The target is a fatty acyl-CoA reductase from Poaceae, possibly a single domain of it.

Target sequence: MDATTVVGCFRDRTILVTGSTGFLGKMLVEKMLRVQPDLRKLYLLVRAPDDAAAEQRVLDEVVGKELFDVLRQEHGDNFHSFIKEKVAPLAGDIIHEEFGLDSSKIKQLYEEIDIIINGAAVTNFYERYDVALASNTFGTANVCQFAKQCTKVQMLLHVSTGKCVTARYELCYSA

Starting minibinder sequence: GPEDLRRFLRDTLADLRAEFTELEIDITVNPSGEPPSVRGDVKAKDPGMEEEDFLALPADVIFILMVRMMKFIASQ

Predicted starting complex, target first:
């Protein structure tokens, strides 16, 4: 993959990511920010009581991790402003219709989102069965329903990790 | 069209398998689905592979697939 072909792909795109605190979600967020810095916005849906808590959670559990050391080094003193420009935390949960977001926010997203990355599939088999089931079935259905309402979406990606060093994905695209 | 997509994915899969020799990579296309979809799995060929080494590789594969799919969509 050469830099010329990569730079043109996500320019001015607005991307919704669920599960960004998880393993694959975190890595995909880092790759997009490092390799595709011309993207317009990454909305990161995280479970939190409000947007301020969502922002703190993203700072602590996503962009504050060692995984982002290279990106931090590349931006130096500009790292914080780069993250403020590109990353928009959202307090919500895929198990709720419209992720539990208020109506003005959800209507805004329906008109903005180009790409959806659903990384919120639960891979921890030690969690309660009803929590794991809700995330894997109802959450996926809610993400699909959200995508159907989006007027600009071109691609919906579902990713999950499983046991025994596996990962699974399904990418839906506009034909 | 569907034949362009199948050729694109076959070439992409060949490239991914050549680059990520530690991984077993599968891609299945459903061009007639509603919506059309591409499904796949990434597994370590060696079940004894260190988890730290594997954890980064699926993200690389998935990211490359995303970029190539975006370019394919734009070319249609």
């Amino acid at each position: 993959m050469d830099a010329t072909t990569v730079v043109g792909c996500f320019r001015d795109r607005t991307i919704l990511v669920t599960g960004s605190t998880g393993f694959l979600g975190k890595m995909l967020v880092e790759k997009m920010l490092r390799v595709q810095p011309d993207l317009r916005k990454l909305y990161l849906l995280v479970r939190a009581p409000d947007d301020a808590a969502a922002e703190q959670r993203v700072l602590d559990e996503v962009v504050g991790k060692e995984l982002f050391d290279v990106l931090r080094q590349e931006h130096g003193d500009n790292f914080h402003s780069f993250i403020k420009e590109k990353v928009a935390p959202l307090a919500g949960d895929i198990i709720h219709e419209e992720f539990g977001l208020d109506s003005s926010k959800i209507k805004q997203l329906y008109e903005e989102i180009d790409i959806i990355i659903n990384g919120a599939a639960v891979t921890n088999f030690y969690e309660r069965y009803d929590v794991a089931l809700a995330s894997n079935t109802f959450g996926t259905a809610n993400v699909c329903q959200f995508a159907k309402q989006c007027t600009k979406v071109q691609m919906l990606l579902h990713v999950s990790t499983g046991k025994c060093v596996t990962a699974r994905y399904e990418l839906c695209y506009s034909a | 069209g569907p034949e362009d997509l199948r050729r694109f994915l076959r070439d992409t899969l060949a490239d991914l398998r050549a680059e990520f020799t530690e991984l077993e990579i599968d891609i299945t296309v459903n061009p007639s689905g509603e919506p059309p979809s591409v499904r796949g799995d990434v597994k370590a060929k060696d079940p004894g592979m260190e988890e730290e080494d594997f954890l980064a590789l699926p993200a690389d594969v998935i990211f490359i697939l995303m970029v190539r799919m975006m370019k394919f969509i734009a070319s249609q």

All complexes described here are computed models, and all outcomes are predictions drawn from them.

The first variant is G40S + M69F. Binder G40, in strand 2, makes a backbone hydrogen bond with target Y169, while M69, in helix 2, rests against target L171 and Y173. The variant ranks far lower than the start. S40 keeps the bond and adds packing on Y169, and F69 reaches target M155 as well. These contacts do not explain the loss, and neither replacement can be singled out.

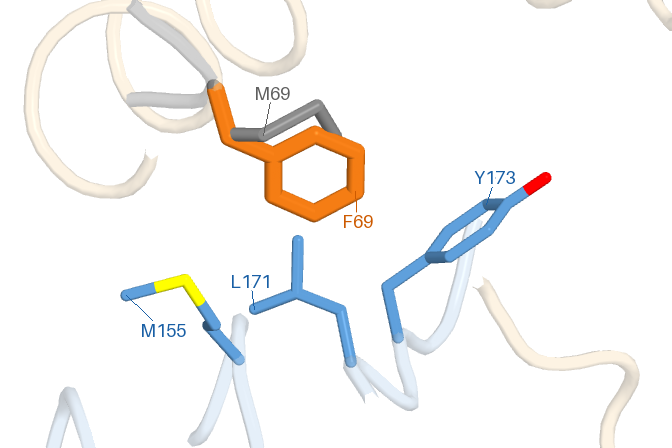
M69F beside target M155, L171 and Y173, with the old side chain gray, the new one orange and target residues blue. Here and below, any dashes link polar atoms that lie close in one sampled model; some don't hold up in repeat predictions, and the text doesn't count them.

In D26A + M69Q, the same methionine changes along with strand 1 residue D26, which has a backbone hydrogen bond to target Y169. The predicted effect is negative. A26 has no stable contact, and Q69 touches target M155 and L171 but not Y173. The lost bond, or a polar amide among hydrophobic side chains, may be responsible.

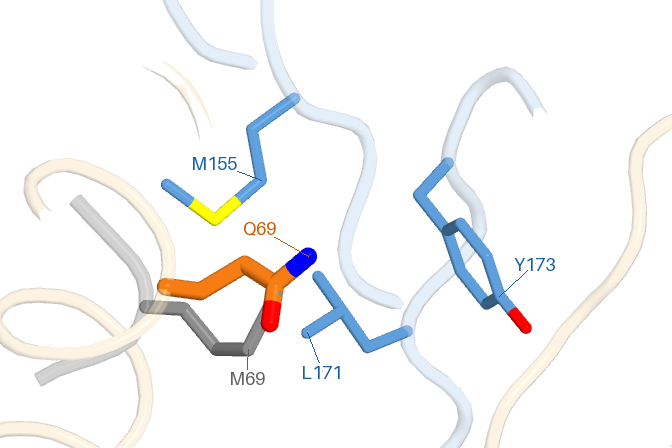
M69Q with target M155, L171 and Y173.

L55M + I64M alters helix 2, where L55 touches target F23 and I64 touches target M1. The pair is predicted to be harmless but brings no gain, so the start remains the incumbent. M55 keeps F23 and adds target T161, while M64 loses steady contact. Methionine seems an adequate hydrophobic substitute at 55.

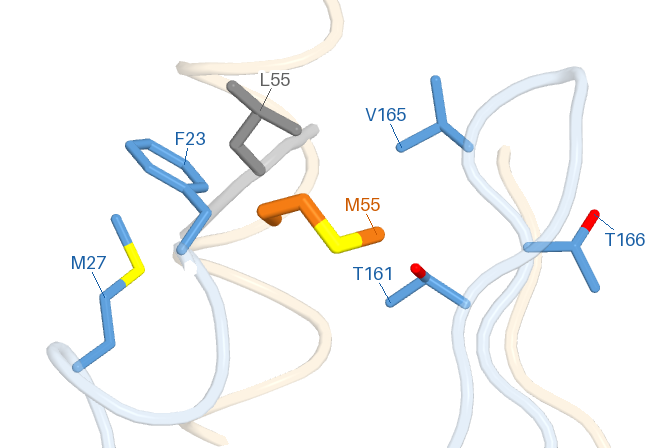
L55M among target F23, M27, T161, V165 and T166.

D41P + L55E replaces that leucine and strand 2 residue D41, the salt-bridge partner of target R168. The modelled interaction gets much weaker. No reliable pose emerges, so the new contacts are unknown. Proline could distort the pairing strand, and glutamate would bring a charge beside target F23.

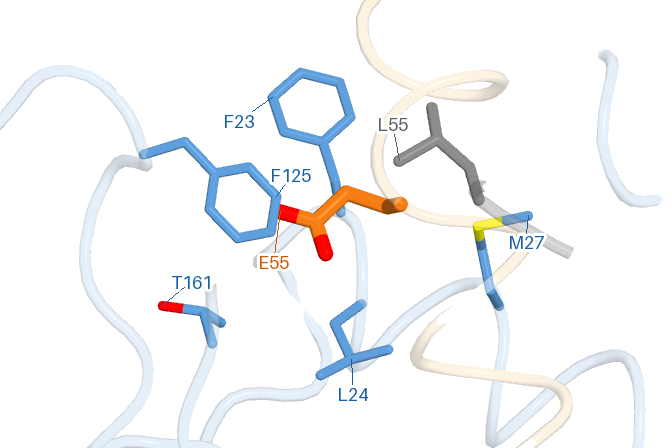
L55E with target F23, L24, M27, F125 and T161.

L9G + L65S exchanges two binder leucines: L9 in helix 1 has no stable target contact, and L65 in helix 2 lies against target Y169. This variant ranks far higher and becomes the incumbent. S65 still touches Y169 and now hydrogen bonds to it. Binder V61, I62 and F63 gain contacts with target Y169, L157 and F10, respectively, though binder M70 loses F10. The small serine probably lets the helix settle closer, but an indirect contribution from G9 cannot be excluded.

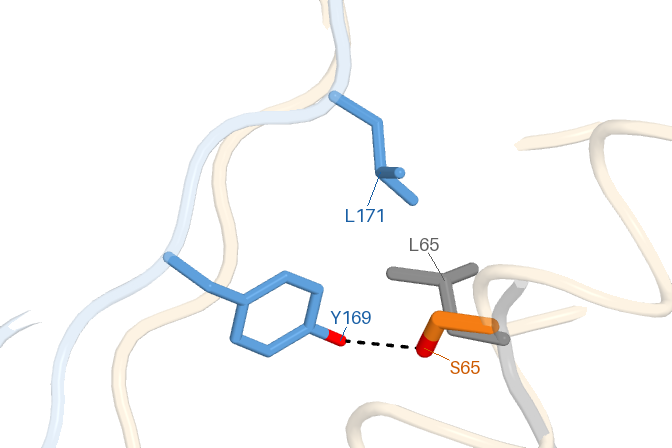
L65S beside target Y169 and L171.

Next comes R39K + F63Y. In the incumbent, strand 2 residue R39 only grazes target R168, Y169 and E170, while F63 in helix 2 sits against target F10, K31, M32 and V35. The ranking hardly moves, and neither replacement is kept. K39 contacts E170, and Y63 gives up F10 while hydrogen bonding to target Q36, perhaps an even trade.

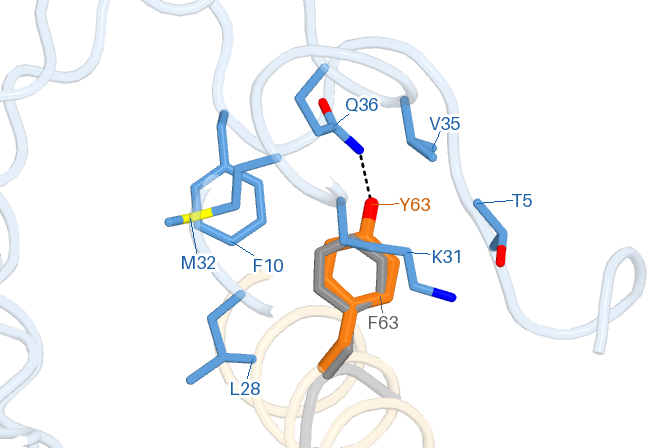
F63Y among target T5, F10, L28, K31, M32, V35 and Q36.

V38M + R68V changes a strand 2 valine whose backbone pairs with target L171, and a helix 2 arginine with no steady partner on the target. The combination is predicted to be very harmful. The model cannot place the binder with confidence, so contacts offer no explanation. Losing a strand-favoring valine or a helix-favoring arginine could unsettle the binder's fold.

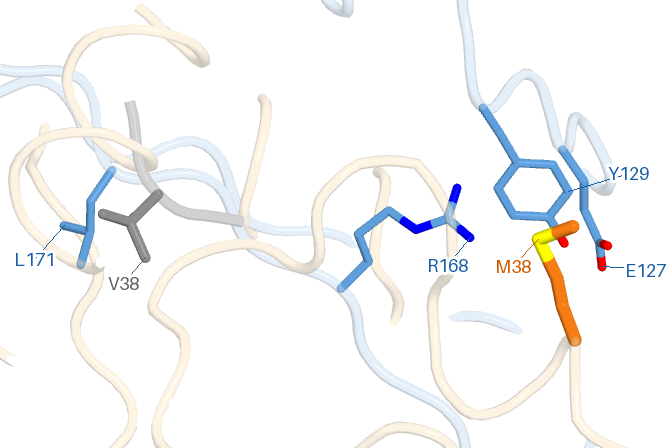
V38M laid onto the earlier design's pose, with target E127, Y129, R168 and L171.

In V42H + S65Y, strand 2 residue V42 starts out paired with the backbone of target A167, and binder S65 bonded to target Y169. The predicted effect is strongly negative. H42 loses the pairing, and Y65 touches target L157 and Y169 without the hydrogen bond. The binder shifts, dropping contacts with target C172 and Y173. Crowding at 65 would fit the earlier result with serine, although H42 may also matter.

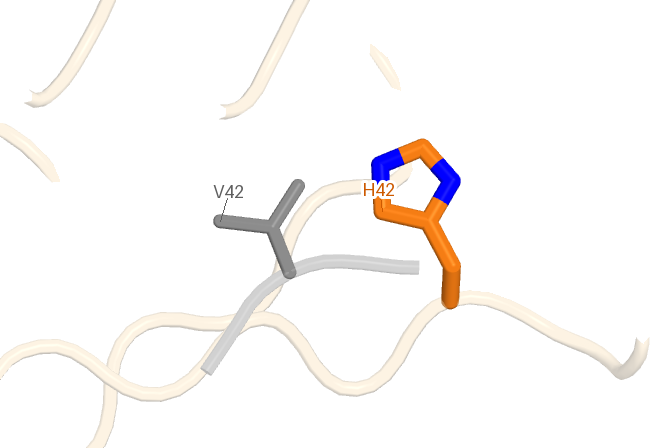
V42H with the old binder laid onto the new pose and no target residue close enough to draw.

G40V + M66L involves the binder glycine paired with target Y169 and a helix 2 methionine nestled among target F10, I117, M155 and L157. It ranks about level with the incumbent and is not adopted. The pose nevertheless moves: the V40 backbone now bonds to target H158 and S160, and L66 trades M155 for target M32. A different arrangement apparently compensates, so this says little about tolerance in the original pose.

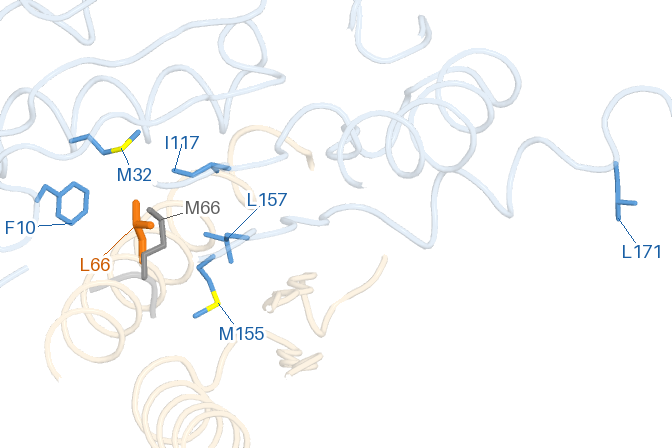
M66L with target F10, M32, I117, M155, L157 and L171.

G48D + P58L replaces a loop glycine with no stable target contact and a helix 2 proline that touches target A167. The modelled interaction gets stronger, making this the new incumbent. D48 stays out of contact, whereas L58 keeps A167 and adds target L24. Binder V42 and E52 gain target Y169 and F23, respectively, while some helix contacts with target F10 disappear. Leucine plausibly improves both hydrophobic packing and helix stability, though its effect is not separated from that of D48.

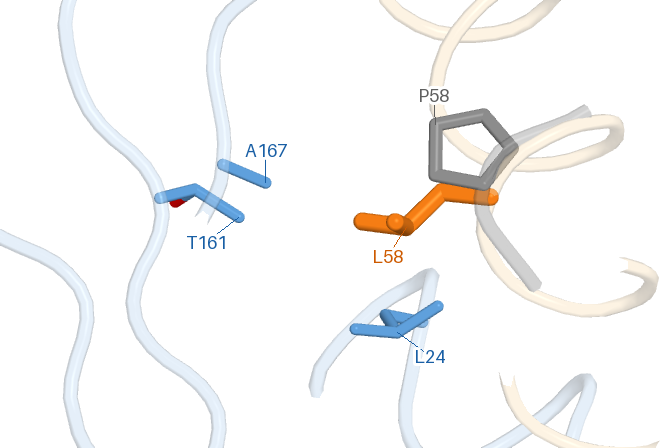
P58L beside target L24, T161 and A167.

T21E + F63Y combines a loop position lacking steady target contact with the binder phenylalanine now resting on target K31, M32, V35 and Q36. The predicted effect is neutral, and the incumbent stays. E21 finds no partner, and Y63 again hydrogen bonds to Q36. That bond may only repay the cost of taking the hydroxyl out of water.

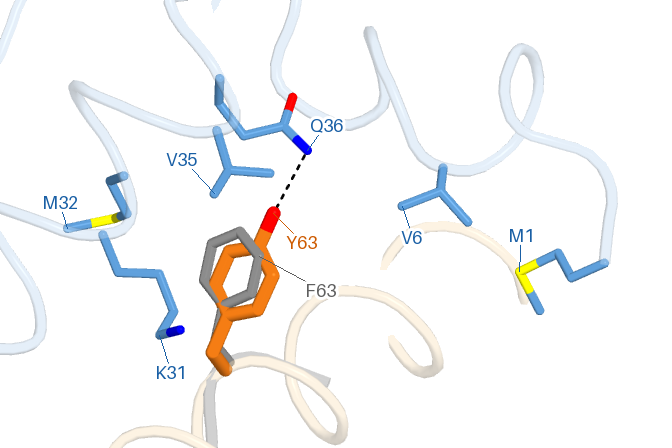
F63Y with target M1, V6, K31, M32, V35 and Q36.

For L5M + R39H, the starting contacts are helix 1 residue L5 on target Y173, and binder R39 close against the similarly charged target R168. The ranking is essentially unchanged. M5 keeps Y173 and H39 turns to target E170, which loses its hydrogen bond with binder S37. Relief of repulsion may offset that loss.

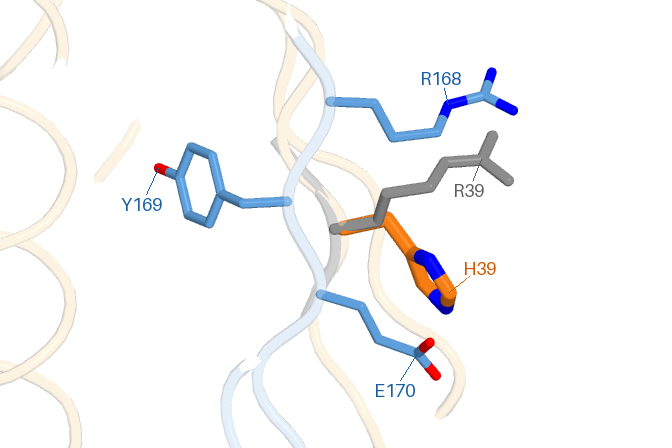
R39H beside target R168, Y169 and E170.

E51I + I64V falls in helix 2, where E51 brushes target V165 and I64 meets target M1. Together they are predicted to be harmless, without benefit. I51 remains only marginally in touch and V64 loses M1, suggesting that both positions are peripheral.

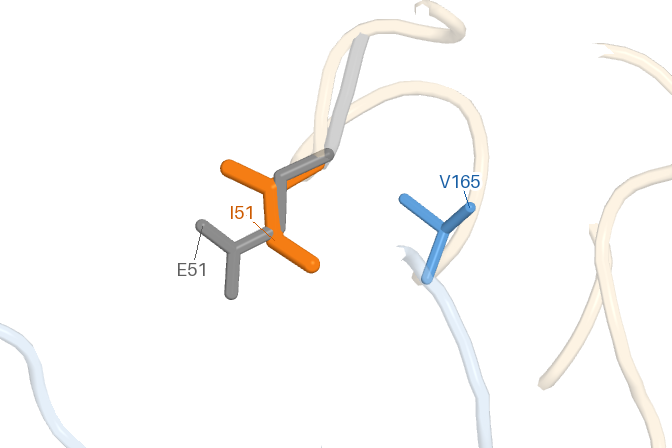
E51I near target V165.

D41E + M49V lengthens the binder acid bridged to target R168 and changes a loop methionine that skims target V165. The modelled interaction holds about steady. E41 loses the salt bridge, V49 packs against V165, and binder R39 no longer crowds R168. Small gains and losses may cancel.

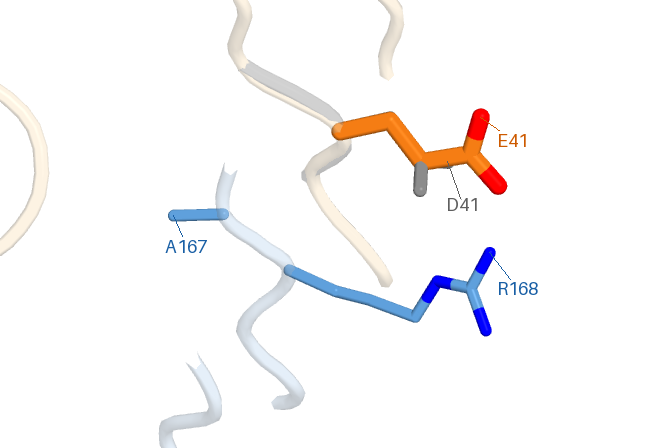
D41E with target A167 and R168.

D41I + K71R revisits the partner of target R168, together with helix 2 residue K71, which touches target T5. The variant ranks alongside the incumbent. I41 has little contact, R71 retains T5, and binder R39 forms a salt bridge with target E170. The bridge from position 41 again appears dispensable, perhaps here because another takes its place.

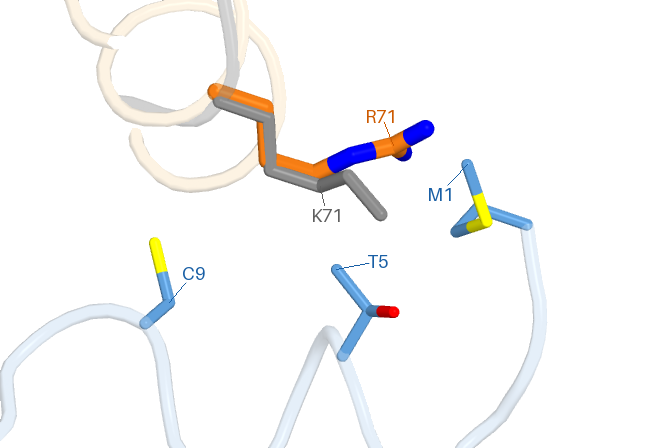
K71R near target M1, T5 and C9.

R39K + V67A changes the binder arginine next to target R168 and a helix 2 valine lying against target M1, V6 and C9. Little change is predicted, and the incumbent stands. K39 moves to target E170, while A67 keeps V6 and C9 but loses M1. Binder M70 and K71 also lose target C9 and T5, respectively. Reduced repulsion may balance the thinner packing, or both may matter little.

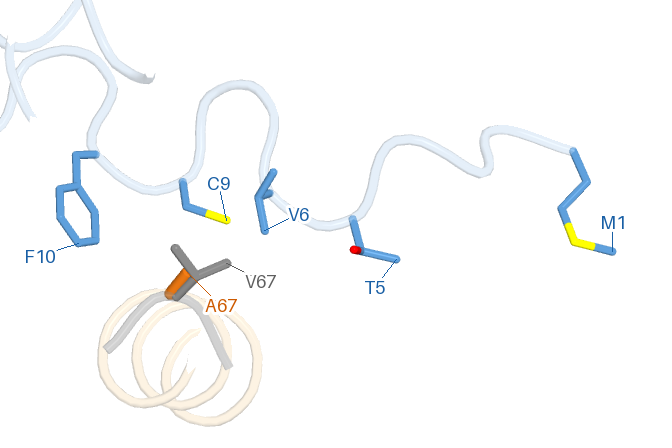
V67A among target M1, T5, V6, C9 and F10.

The best design overall carries L9G + G48D + P58L + L65S. It ranks far higher than the start, and its interface is predicted with confidence.

Final minibinder sequence: GPEDLRRFGRDTLADLRAEFTELEIDITVNPSGEPPSVRGDVKAKDPDMEEEDFLALLADVIFISMVRMMKFIASQ

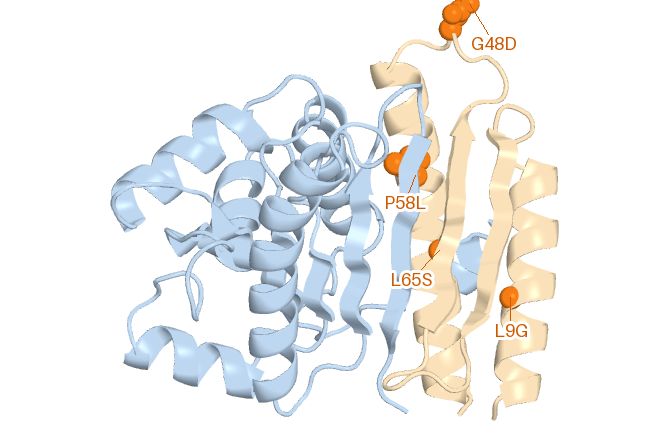
The final complex, with the target pale blue, the binder pale orange and side chains that differ from the start as orange spheres.

The predictions favor a binder that pairs a strand with the target's C-terminal segment and lays a helix across the neighboring hydrophobic surface. Binder P36, V38, G40, V42 and A44 make backbone hydrogen bonds with target Y173, L171, Y169, A167 and V165, respectively. Along helix 2, hydrophobic side chains at 55, 58, 62, 63, 66, 69 and 70 cover a surface that includes target F23, L24, L28, M32, I117, M155 and L171. The favored pattern includes a small hydrogen-bonding residue at binder 65, facing target Y169, and leucine at 58, facing target L24, although each arrives with a second replacement.

The models tolerate methionine at binder 5 and 55, tyrosine at 63, smaller side chains at 64 and 67, and several alternatives at 39 and 41. They argue for caution with proline in the pairing strand, larger residues at 38, 40 and 42, charge at 55, bulk at 65 and departures from methionine at 69. Each caution rests on paired replacements that lower the ranking, move the pose, or both.